# Reading an antibody interface on FliJ

## The starting design and how it sits

The target is FliJ, a flagellar export protein from Cryobacterium, a helical protein that is part of the machinery bacteria use to export flagellar components. The sequence here may be one domain of it. The binder is an antibody Fv, with a heavy chain (VH) and a light chain (VL).

Target sequence: MDPRLERLVAERASLAAESERLAALLAAERSGRALRAISLAYGTGCKDDFERERQCRADEEQMKQVRSLTRALDRQYHHLTTSARAARESG

Starting design, VH then VL: VH: EVQLVESGGGLVQPGGSLRLSCAASGFDIELYQIHWVRKAPGKGLEWVARILAPNGSTRYADSVKGRFTISADTSKNTAYLQMNSLRAEDTAVYYCSRQERPISSGLGYWGQGTLVTVSS VL: DIQMTQSPSSLSASVGDRVTITCRASQDIGSYLAWYQEKPGKAPKLLIYSADTLQSGVPSRFSGSRSGTDFTLTISSLQPEDFATYYCQQYNYNIYTFGQGTKVEIK

Predicted complex (target, then binder):
């Protein structure tokens, strides 16, 4: 296998694992989010409400980054495999 | 082998500008976050900026926001730090670094650094 | 903004000592914390990421732990090559933050 493709497969697996980890974290962090938002909006929120909401937003940003990197990696993988297939078919 | 090579440091007067380069090899900068970190004489490490090249997302430390711009040219596999309105406190060795993995890891790869001196 | 406070700022130790360095985050950062070793004239070296995961090639005498917002780097038996400055870094937010460093010196 092309060493570049091997590297992309490994990095893709790493991003997929991180996506699954973040999804599990976000499911837990989003629990009670509506109640936190109400408490924060009415000034009855505690320090824990602020910290939990901040962590949830941070993990959402991390997920956006993982998705952006995954799309870039998938584009490069497709390009390399399509170029290799075209070279074989024209030969 | 992953390598990062910084260049463009030098002596500059306060208010001046410099552009640092971080030439990467052994990996595509499009697939990783690239960071700038600096170490001033007698001080600790300070994170400066990072870029996520695929979507152009950038972030800056408050100390440099509005004066510094990080960018990347994926066709040259090179990241840049444009430093404007330089101050004496910007004097430091500037490191380019890459996260060990694409996301959710520390900075596993570092260049050797380039010295920026801001002095009259 | 998240501040990372390291303690102690410096310490003196002998070869073979157990060394403990603490880093406290001003806010919850999850386990998004890394530890670095820096020696004069050299780029920092990643030791630990995700609070307790040992970077490949780093000796097992280094370990990390987390309790809430308190993070600890431990060197179980200090070696001559371990005299250096150590930094923690949070990477949970879009603005990344280093602690101020802990210098480990020869007693």
């Amino acid at each position: 296998m092309d060493p570049r493709l091997e590297r992309l497969v490994a990095e893709r697996a790493s991003l997929a694992a991180e996506s699954e980890r973040l999804a599990a974290l976000l499911a837990a962090e989003r629990s009670g989010r509506a109640l936190r938002a109400i408490s924060l909006a009415y000034g009855t929120g505690c320090k824990d409400d602020f910290e939990r909401e901040r962590q949830c937003r941070a993990d959402e940003e991390q997920m956006k980054q993982v998705r952006s990197l995954t799309r870039a990696l998938d584009r490069q993988y497709h390009h390399l495999t399509t170029s290799a297939r075209a070279a074989r078919e024209s030969g | 082998e992953v390598q990062l090579v910084e260049s463009g440091g030098g002596l500059v007067q306060p208010g001046g500008s410099l552009r640092l380069s971080c030439a990467a090899s052994g990996f595509d900068i499009e697939l990783y976050q690239i960071h700038w970190v600096r170490k001033a004489p007698g001080k600790g490490l300070e994170w400066v900026a990072r870029i996520l090249a695929p979507n152009g997302s950038t972030r800056y430390a408050d100390s440099v926001k509005g004066r510094f711009t990080i960018s990347a040219d994926t066709s040259k596999n090179t990241a840049y730090l444009q430093m404007n309105s330089l101050r004496a406190e910007d004097t430091a060795v500037y490191y380019c670094s890459r996260q060990e993995r694409p996301i959710s890891s520390g900075l596993g790869y570092w260049g050797q650094g380039t010295l920026v001196t801001v002095s009259s | 903004d998240i501040q990372m406070t390291q303690s102690p700022s410096s310490l003196s130790a002998s070869v073979g000592d157990r060394v403990t360095i603490t880093c406290r985050a001003s806010q919850d950062i999850g386990s998004y914390l890394a530890w670095y070793q820096e020696k004069p004239g050299k780029a920092p070296k990643l030791l630990i990421y995700s609070a307790d995961t040992l970077q490949s090639g780093v000796p097992s005498r280094f370990s990390g732990s987390r309790s809430g917002t308190d993070f600890t780097l431990t060197i179980s038996s200090l070696q001559p090559e371990d005299f250096a400055t150590y930094y923690c870094q949070q990477y949970n937010y879009n603005i990344y933050t280093f602690g101020q460093g802990t210098k480990v010196e020869i007693k």

Residues are numbered sequentially along each chain. Those marked VH or VL belong to the binder; the rest are marked as the target's.

In the starting model, the binder lies across target helices rich in charged and polar residues, with a few small greasy patches. VH CDR-H1 sits near target A72, L73 and R75, where VH L31 packs and VH E30 forms a salt bridge. In CDR-H2, VH L52 covers target Q65 and L69, VH P54 touches target A72, and VH R59 pairs with target E61. VH I103 in CDR-H3 packs among target E18, Q62, Q65 and V66. On the light side, VL Y32 meets target R21 and D59, VL N92 hydrogen-bonds to target Q55, and VL Y93 rests on target A58.

Nothing here is measured: the structures are models, and every reported effect rests on an interface score from a structure prediction model. Each round tries one or two swaps on the running best, which changes only when a variant is predicted to bind better.

## VL CDR-L1 and the VH loops

Would you expect VL Y32E to loosen this binder's hold on the target?

Prediction: No, the hold is about unchanged, and the starting design remains the running best. VL Y32 hydrogen-bonds to target R21 and D59 and packs against R21. VL E32 gives these up for a salt bridge with target R21. Plausibly, the new opposite-charge pair makes up for the lost ring.

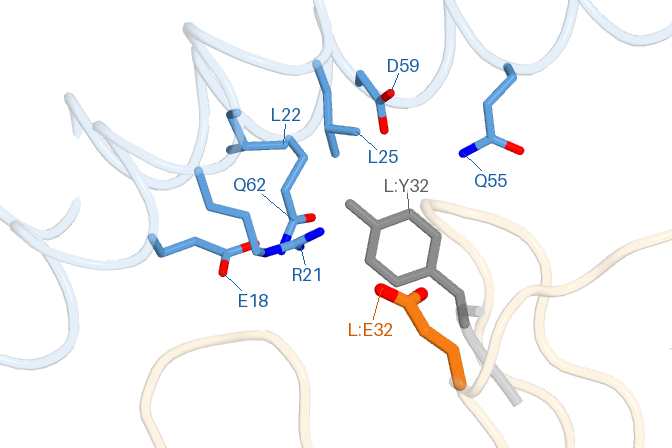
VL Y32E with the old side chain in gray, the new one in orange and target residues, including R21 and D59, in blue. Here and below, any dashes link polar atoms that lie close in one sampled model; a bond that most other predictions lack is treated as absent in the text.

Identify the impact of VH R101S on the binding strength of this binder.

Prediction: Binding strength decreases, so the running best stays. VH R101, in CDR-H3, makes only a slight contact with target S14, and the serine variant has no reliably placed complex to read. Serine is shorter and uncharged, which may matter, but so light a contact does not really explain the loss.

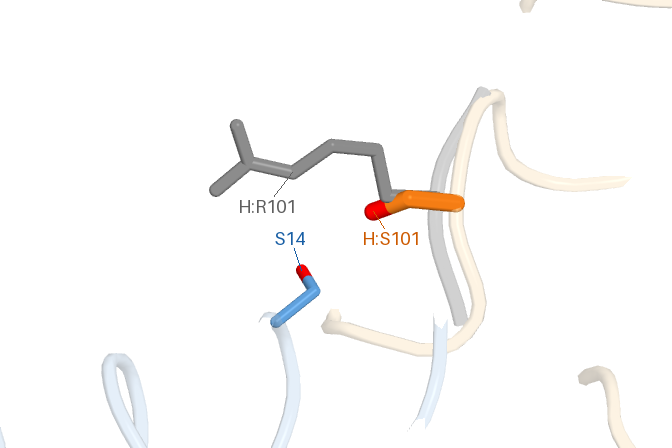
VH R101S near target S14.

Would you kindly tell me whether the VH P54Y plus VL Y32R variant is a gain or a loss for binding, in your view?

Prediction: Seemingly a loss; the running best is kept. VH P54 packs on target A72, while VL Y32 contacts target R21 and D59. Neither new side chain is placed with confidence. Tyrosine is much bulkier than proline, and arginine brings positive charge towards target R21, so either could hurt; the pair cannot say which does.

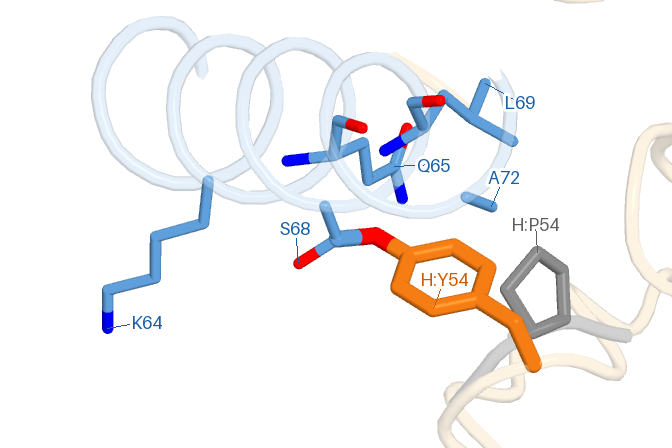
VH P54Y, with target S68, L69 and A72 among the residues drawn.

Would you keep the VH L52R plus VL N92D variant or drop it?

Prediction: Drop it; binding suffers, and the running best is unchanged. VH L52 packs on target Q65 and L69, and VL N92 hydrogen-bonds to target Q55. The model gives no dependable view of either replacement. A charge facing greasy L69 is one likely problem and an added negative charge near target D59 another, but the two effects are not separated.

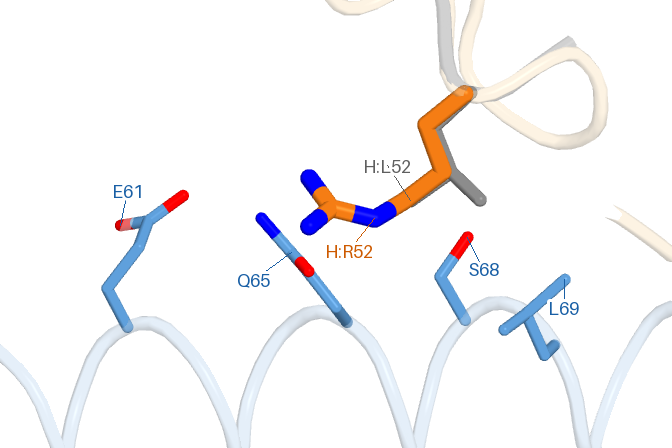
VH L52R laid onto the earlier design's pose, near target E61, Q65, S68 and L69.

## CDR-H2 and the VL loop at position 93

Would you expect VH P54A to loosen this binder's hold on the target?

Prediction: No, it tightens it, and VH P54A joins the running best. The proline's packing on target A72 gives way to alanine packing on target S68. The likely reason is size: a smaller side chain may settle more easily against this small-residue surface.

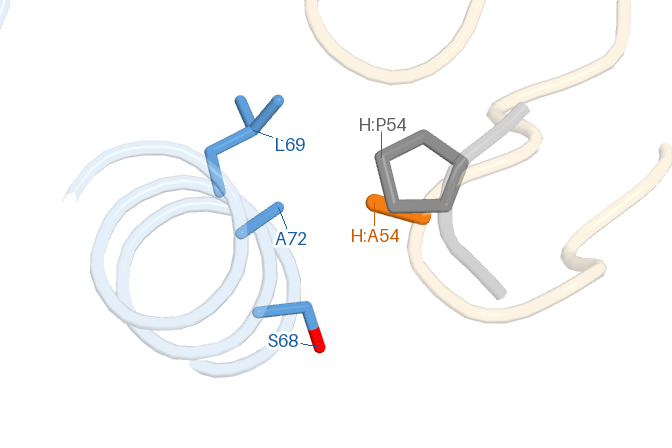
VH P54A beside target S68, L69 and A72.

Identify the impact of VH R59I on the binding strength of this binder.

Prediction: Binding strength is roughly unaffected, and the running best stays. VH R59 has a salt bridge with target E61; isoleucine, which carries no charge, finds no steady partner. Elsewhere, VL Y93 gains packing on target D59 while VH S104 loses a hydrogen bond to target Q62. The salt bridge seems to add little net strength, though the contacts do not show why.

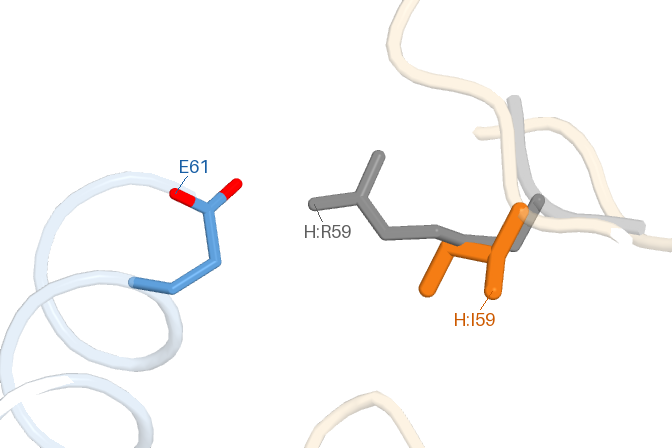
VH R59I near target E61.

Would you kindly tell me whether the VL Y93M variant is a gain or a loss for binding, in your view?

Prediction: Seemingly a loss, so the running best is retained. In the running best, VL Y93 packs on target R54, Q55 and A58 and hydrogen-bonds to Q55. Methionine packs on target Q62 instead. It is greasy but has no aromatic ring, and the lost ring is a reasonable suspect.

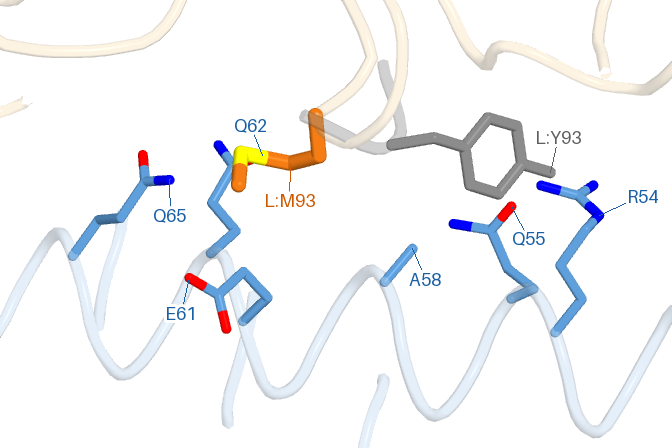
VL Y93M, with target R54, Q55, A58 and Q62 among the residues drawn.

## CDR-H1 and its CDR-H3 neighbour

Would you keep the VH D28E variant or drop it?

Prediction: Either way; binding doesn't clearly shift, and the running best stands. Aspartate and glutamate both make only light contact with target Q76, though VH S104 loses its hydrogen bond to target Q62. The swap keeps the negative charge and adds a little length, which probably explains the small effect.

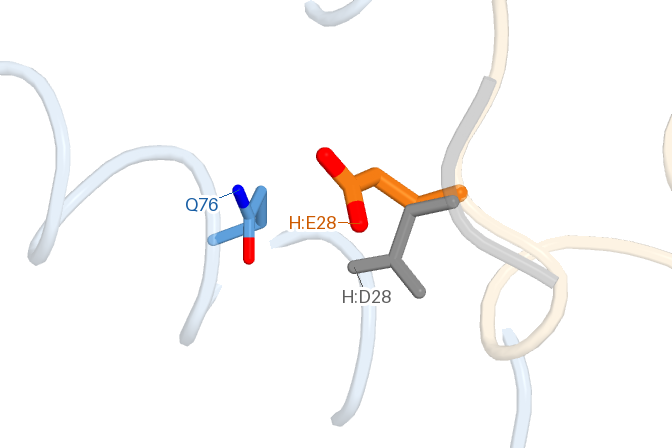
VH D28E near target Q76.

Would you expect VH D28L plus VH Y32L to loosen this binder's hold on the target?

Prediction: Yes, it loosens greatly, and the running best does not change. Before the swaps, VH D28 lightly touches target Q76 and VH Y32 lightly touches target R7 and E11. Afterwards the modelled complex is too uncertain to interpret. One swap removes a charge and the other an aromatic ring; such light contacts do not account for so large a drop, and the two are not tested apart.

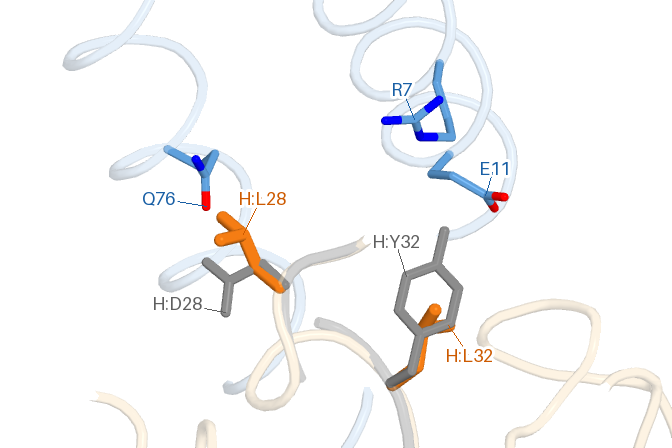
VH D28L and VH Y32L laid onto the earlier design's pose, near target R7, E11 and Q76.

Identify the impact of VH E30D plus VH R101I on the binding strength of this binder.

Prediction: Binding strength decreases sharply; the running best is untouched. VH E30 packs on target A72 and forms a salt bridge with target R75. VH R101 now has a salt bridge with target E11 and a hydrogen bond to S14. Neither replacement has a trustworthy position. Aspartate is shorter than glutamate and isoleucine has no charge, so both partnerships may weaken, in shares this round cannot assign.

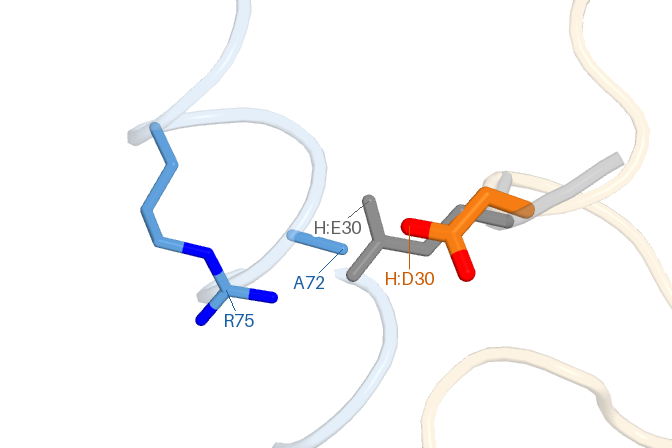
VH E30D near target A72 and R75.

Would you kindly tell me whether the VH Y32F variant is a gain or a loss for binding, in your view?

Prediction: Seemingly neither; a wash, and the running best carries on. Tyrosine's light contact with target R7 and E11 becomes a light contact with target L69, and VH S104 loses its bond to target Q62. Phenylalanine lacks only the hydroxyl, so that group appears dispensable here.

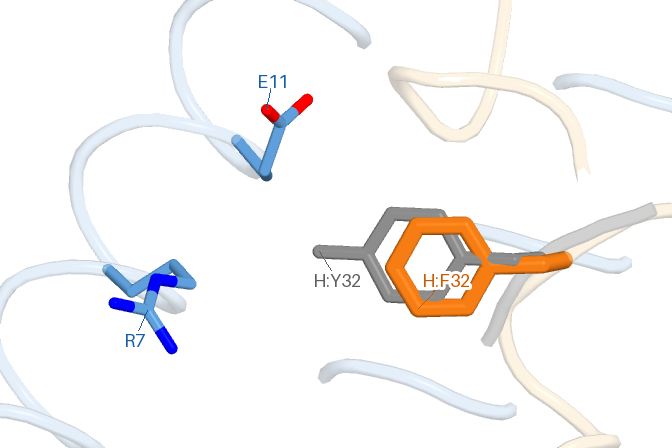
VH Y32F near target R7 and E11.

Would you keep the VH L31I variant or drop it?

Prediction: Either way; binding barely shifts, and the running best remains. Leucine and isoleucine both pack on target A72 and L73, while VL D1 gains a salt bridge with target R54. The two side chains are similar in size and greasiness, which fits the result.

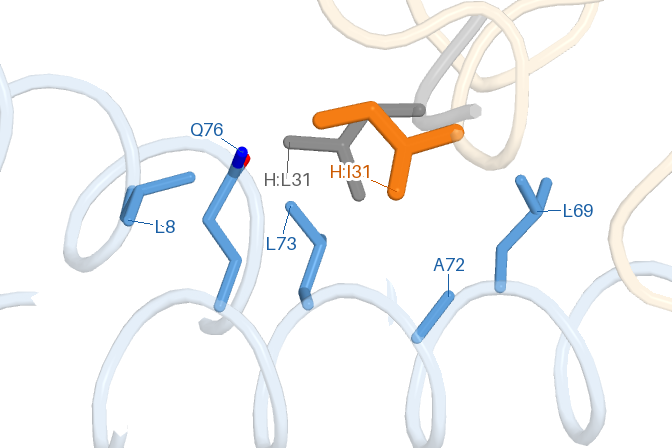
VH L31I, with target L69, A72 and L73 among the residues drawn.

Would you expect VH L31P to loosen this binder's hold on the target?

Prediction: Yes, it loosens greatly, and the running best stays. Leucine's packing on target A72 and L73 has no readable counterpart in the proline variant. Proline is greasy too, so lost greasiness is an unlikely cause; its rigid ring may disturb the loop.

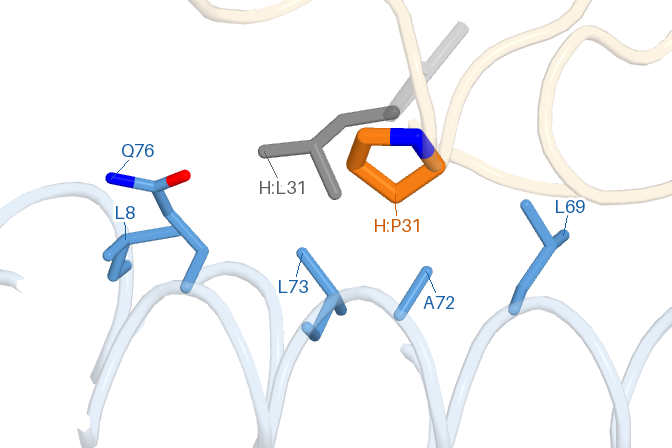
VH L31P, with target L69, A72 and L73 among the residues drawn.

## CDR-H3 and CDR-L3

Identify the impact of VH R101M plus VL N94I on the binding strength of this binder.

Prediction: Binding strength decreases, leaving the running best in place. VH R101 pairs with target E11 and hydrogen-bonds to S14; VL N94 packs on target E61 and hydrogen-bonds to Q65. The new side chains cannot be located confidently. Both swaps put a greasy group where a polar one has polar partners, a likely mismatch, but the blame cannot be divided.

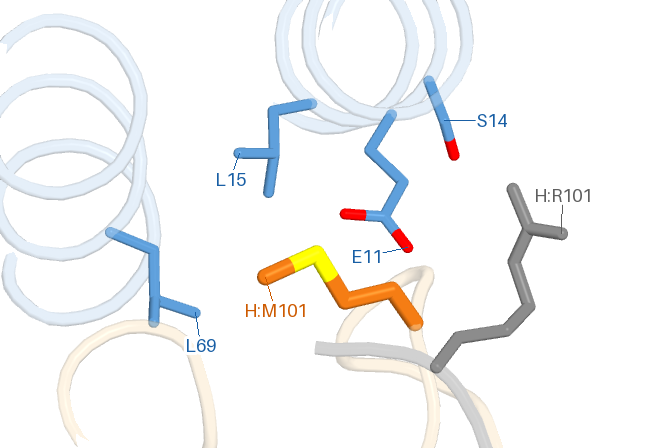
VH R101M near target E11, S14, L15 and L69.

Would you kindly tell me whether the VL N92R variant is a gain or a loss for binding, in your view?

Prediction: Seemingly a gain, and a large one; VL N92R enters the running best. Asparagine's hydrogen bond to target Q55 is replaced by salt bridges with target E29 and D59. VL I2 also packs on target R54, while VH S104 loses its bond to target Q62. A positive charge between two acids is the probable source of the gain.

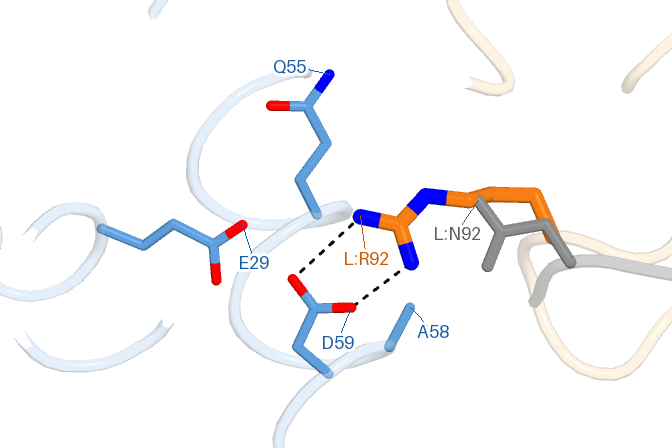
VL N92R near target E29, Q55, A58 and D59.

Would you keep the VH P102Q variant or drop it?

Prediction: Drop it; binding suffers, and the running best holds. VH P102 packs on target E11 and L69, whereas glutamine hydrogen-bonds to target S14. VH I103 gains packing on target Q62 and V66 and VL Y32 a hydrogen bond to Q62, but VL I2 leaves target R54. Perhaps polar glutamine is a poor trade for proline's cover over greasy L69.

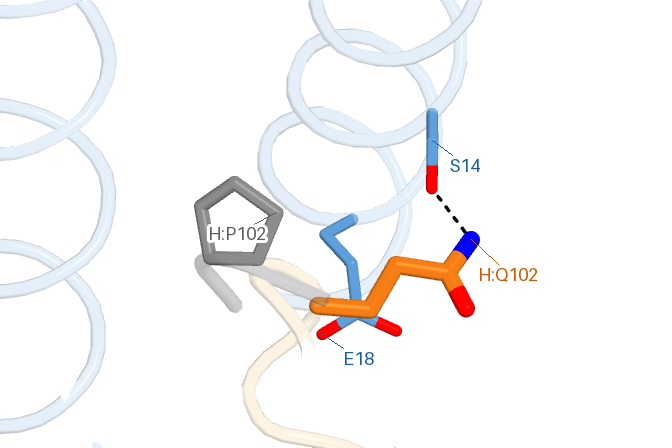
VH P102Q near target S14 and E18, with the old binder laid onto the new pose.

Would you expect VH R59W plus VL Y93F to loosen this binder's hold on the target?

Prediction: No, it tightens it, and both swaps join the running best. VH R59's salt bridge with target E61 becomes tryptophan packing on E61 and Q65. VL F93 keeps the tyrosine's packing on target R54, Q55 and A58. New hydrogen bonds link VH R50 to target Q65, and both VL R92 and the backbone of VL D28 to target Q55. Tryptophan's broad surface may help, but the swaps are not tested separately.

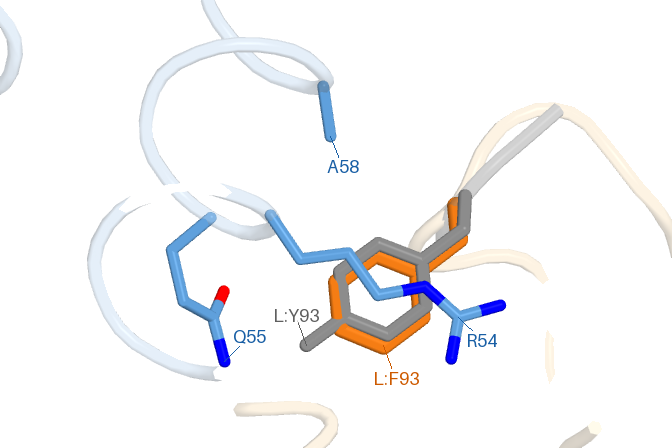
VL Y93F near target R54, Q55 and A58.

Identify the impact of VH P102Q plus VL Y32E on the binding strength of this binder.

Prediction: Binding strength is about unaffected, and the running best stays. VH P102's packing on target E11 and L69 becomes glutamine packing on E11 and L15. VL Y32 loses its hydrogen bond to target R21, and glutamate finds no steady partner. VH I103 also leaves target L15. These contacts do not explain why the pair costs so little.

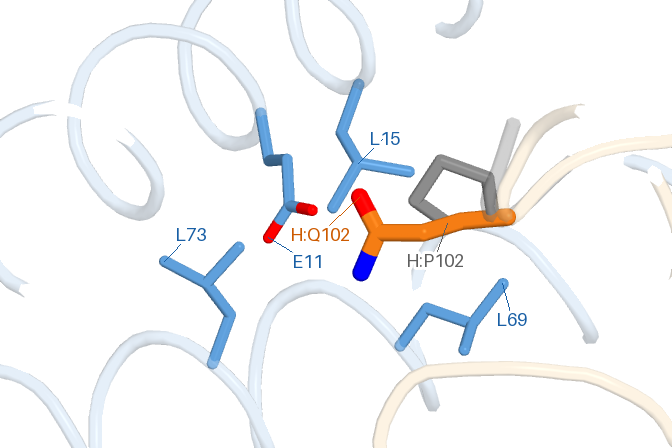
VH P102Q near target E11, L15, L69 and L73.

The best design overall is therefore the starting one with VH P54A, VH R59W, VL N92R and VL Y93F, predicted to bind far better than the start.

Final design, VH then VL: VH: EVQLVESGGGLVQPGGSLRLSCAASGFDIELYQIHWVRKAPGKGLEWVARILAANGSTWYADSVKGRFTISADTSKNTAYLQMNSLRAEDTAVYYCSRQERPISSGLGYWGQGTLVTVSS VL: DIQMTQSPSSLSASVGDRVTITCRASQDIGSYLAWYQEKPGKAPKLLIYSADTLQSGVPSRFSGSRSGTDFTLTISSLQPEDFATYYCQQYRFNIYTFGQGTKVEIK

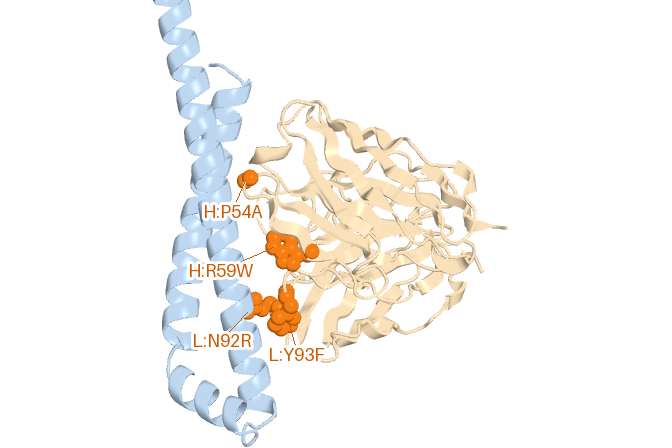
The whole final complex, with the target in pale blue, the binder in pale orange and the side chains that differ from the start as orange spheres.

## What this target wants from a binder

The predictions most clearly favor positive charge at VL 92, where arginine reaches target E29 and D59. At VL 93 they favor an aromatic ring over target R54, Q55 and A58: methionine is predicted to be worse, while phenylalanine appears in a better pair.

In CDR-H1, VH 31 wants a greasy leucine or isoleucine against target A72 and L73, and proline is best avoided. VH 32 accepts tyrosine or phenylalanine. VH 28 tolerates either acid; leucine at 28 and 32 together is predicted to fare badly. VH E30 is worth keeping for target R75, though its swap is tested only alongside another.

In CDR-H2, small alanine suits VH 54 beside target S68, and the bulky tyrosine appears only in a losing pair. Leucine at VH 52 covers target L69, and arginine there is doubtful for the same reason. VH 59 is permissive: isoleucine matches arginine, and tryptophan belongs to a winning pair.

In CDR-H3, arginine is the safest choice at VH 101, near target E11 and S14. Serine alone is predicted to weaken binding, and isoleucine and methionine appear only in losing pairs. Proline at VH 102 is the safer choice, although glutamine's cost depends on the rest of the design. VL 32 accepts tyrosine or glutamate near target R21, with arginine doubtful, and VL N94 is best left polar until isoleucine is tested alone.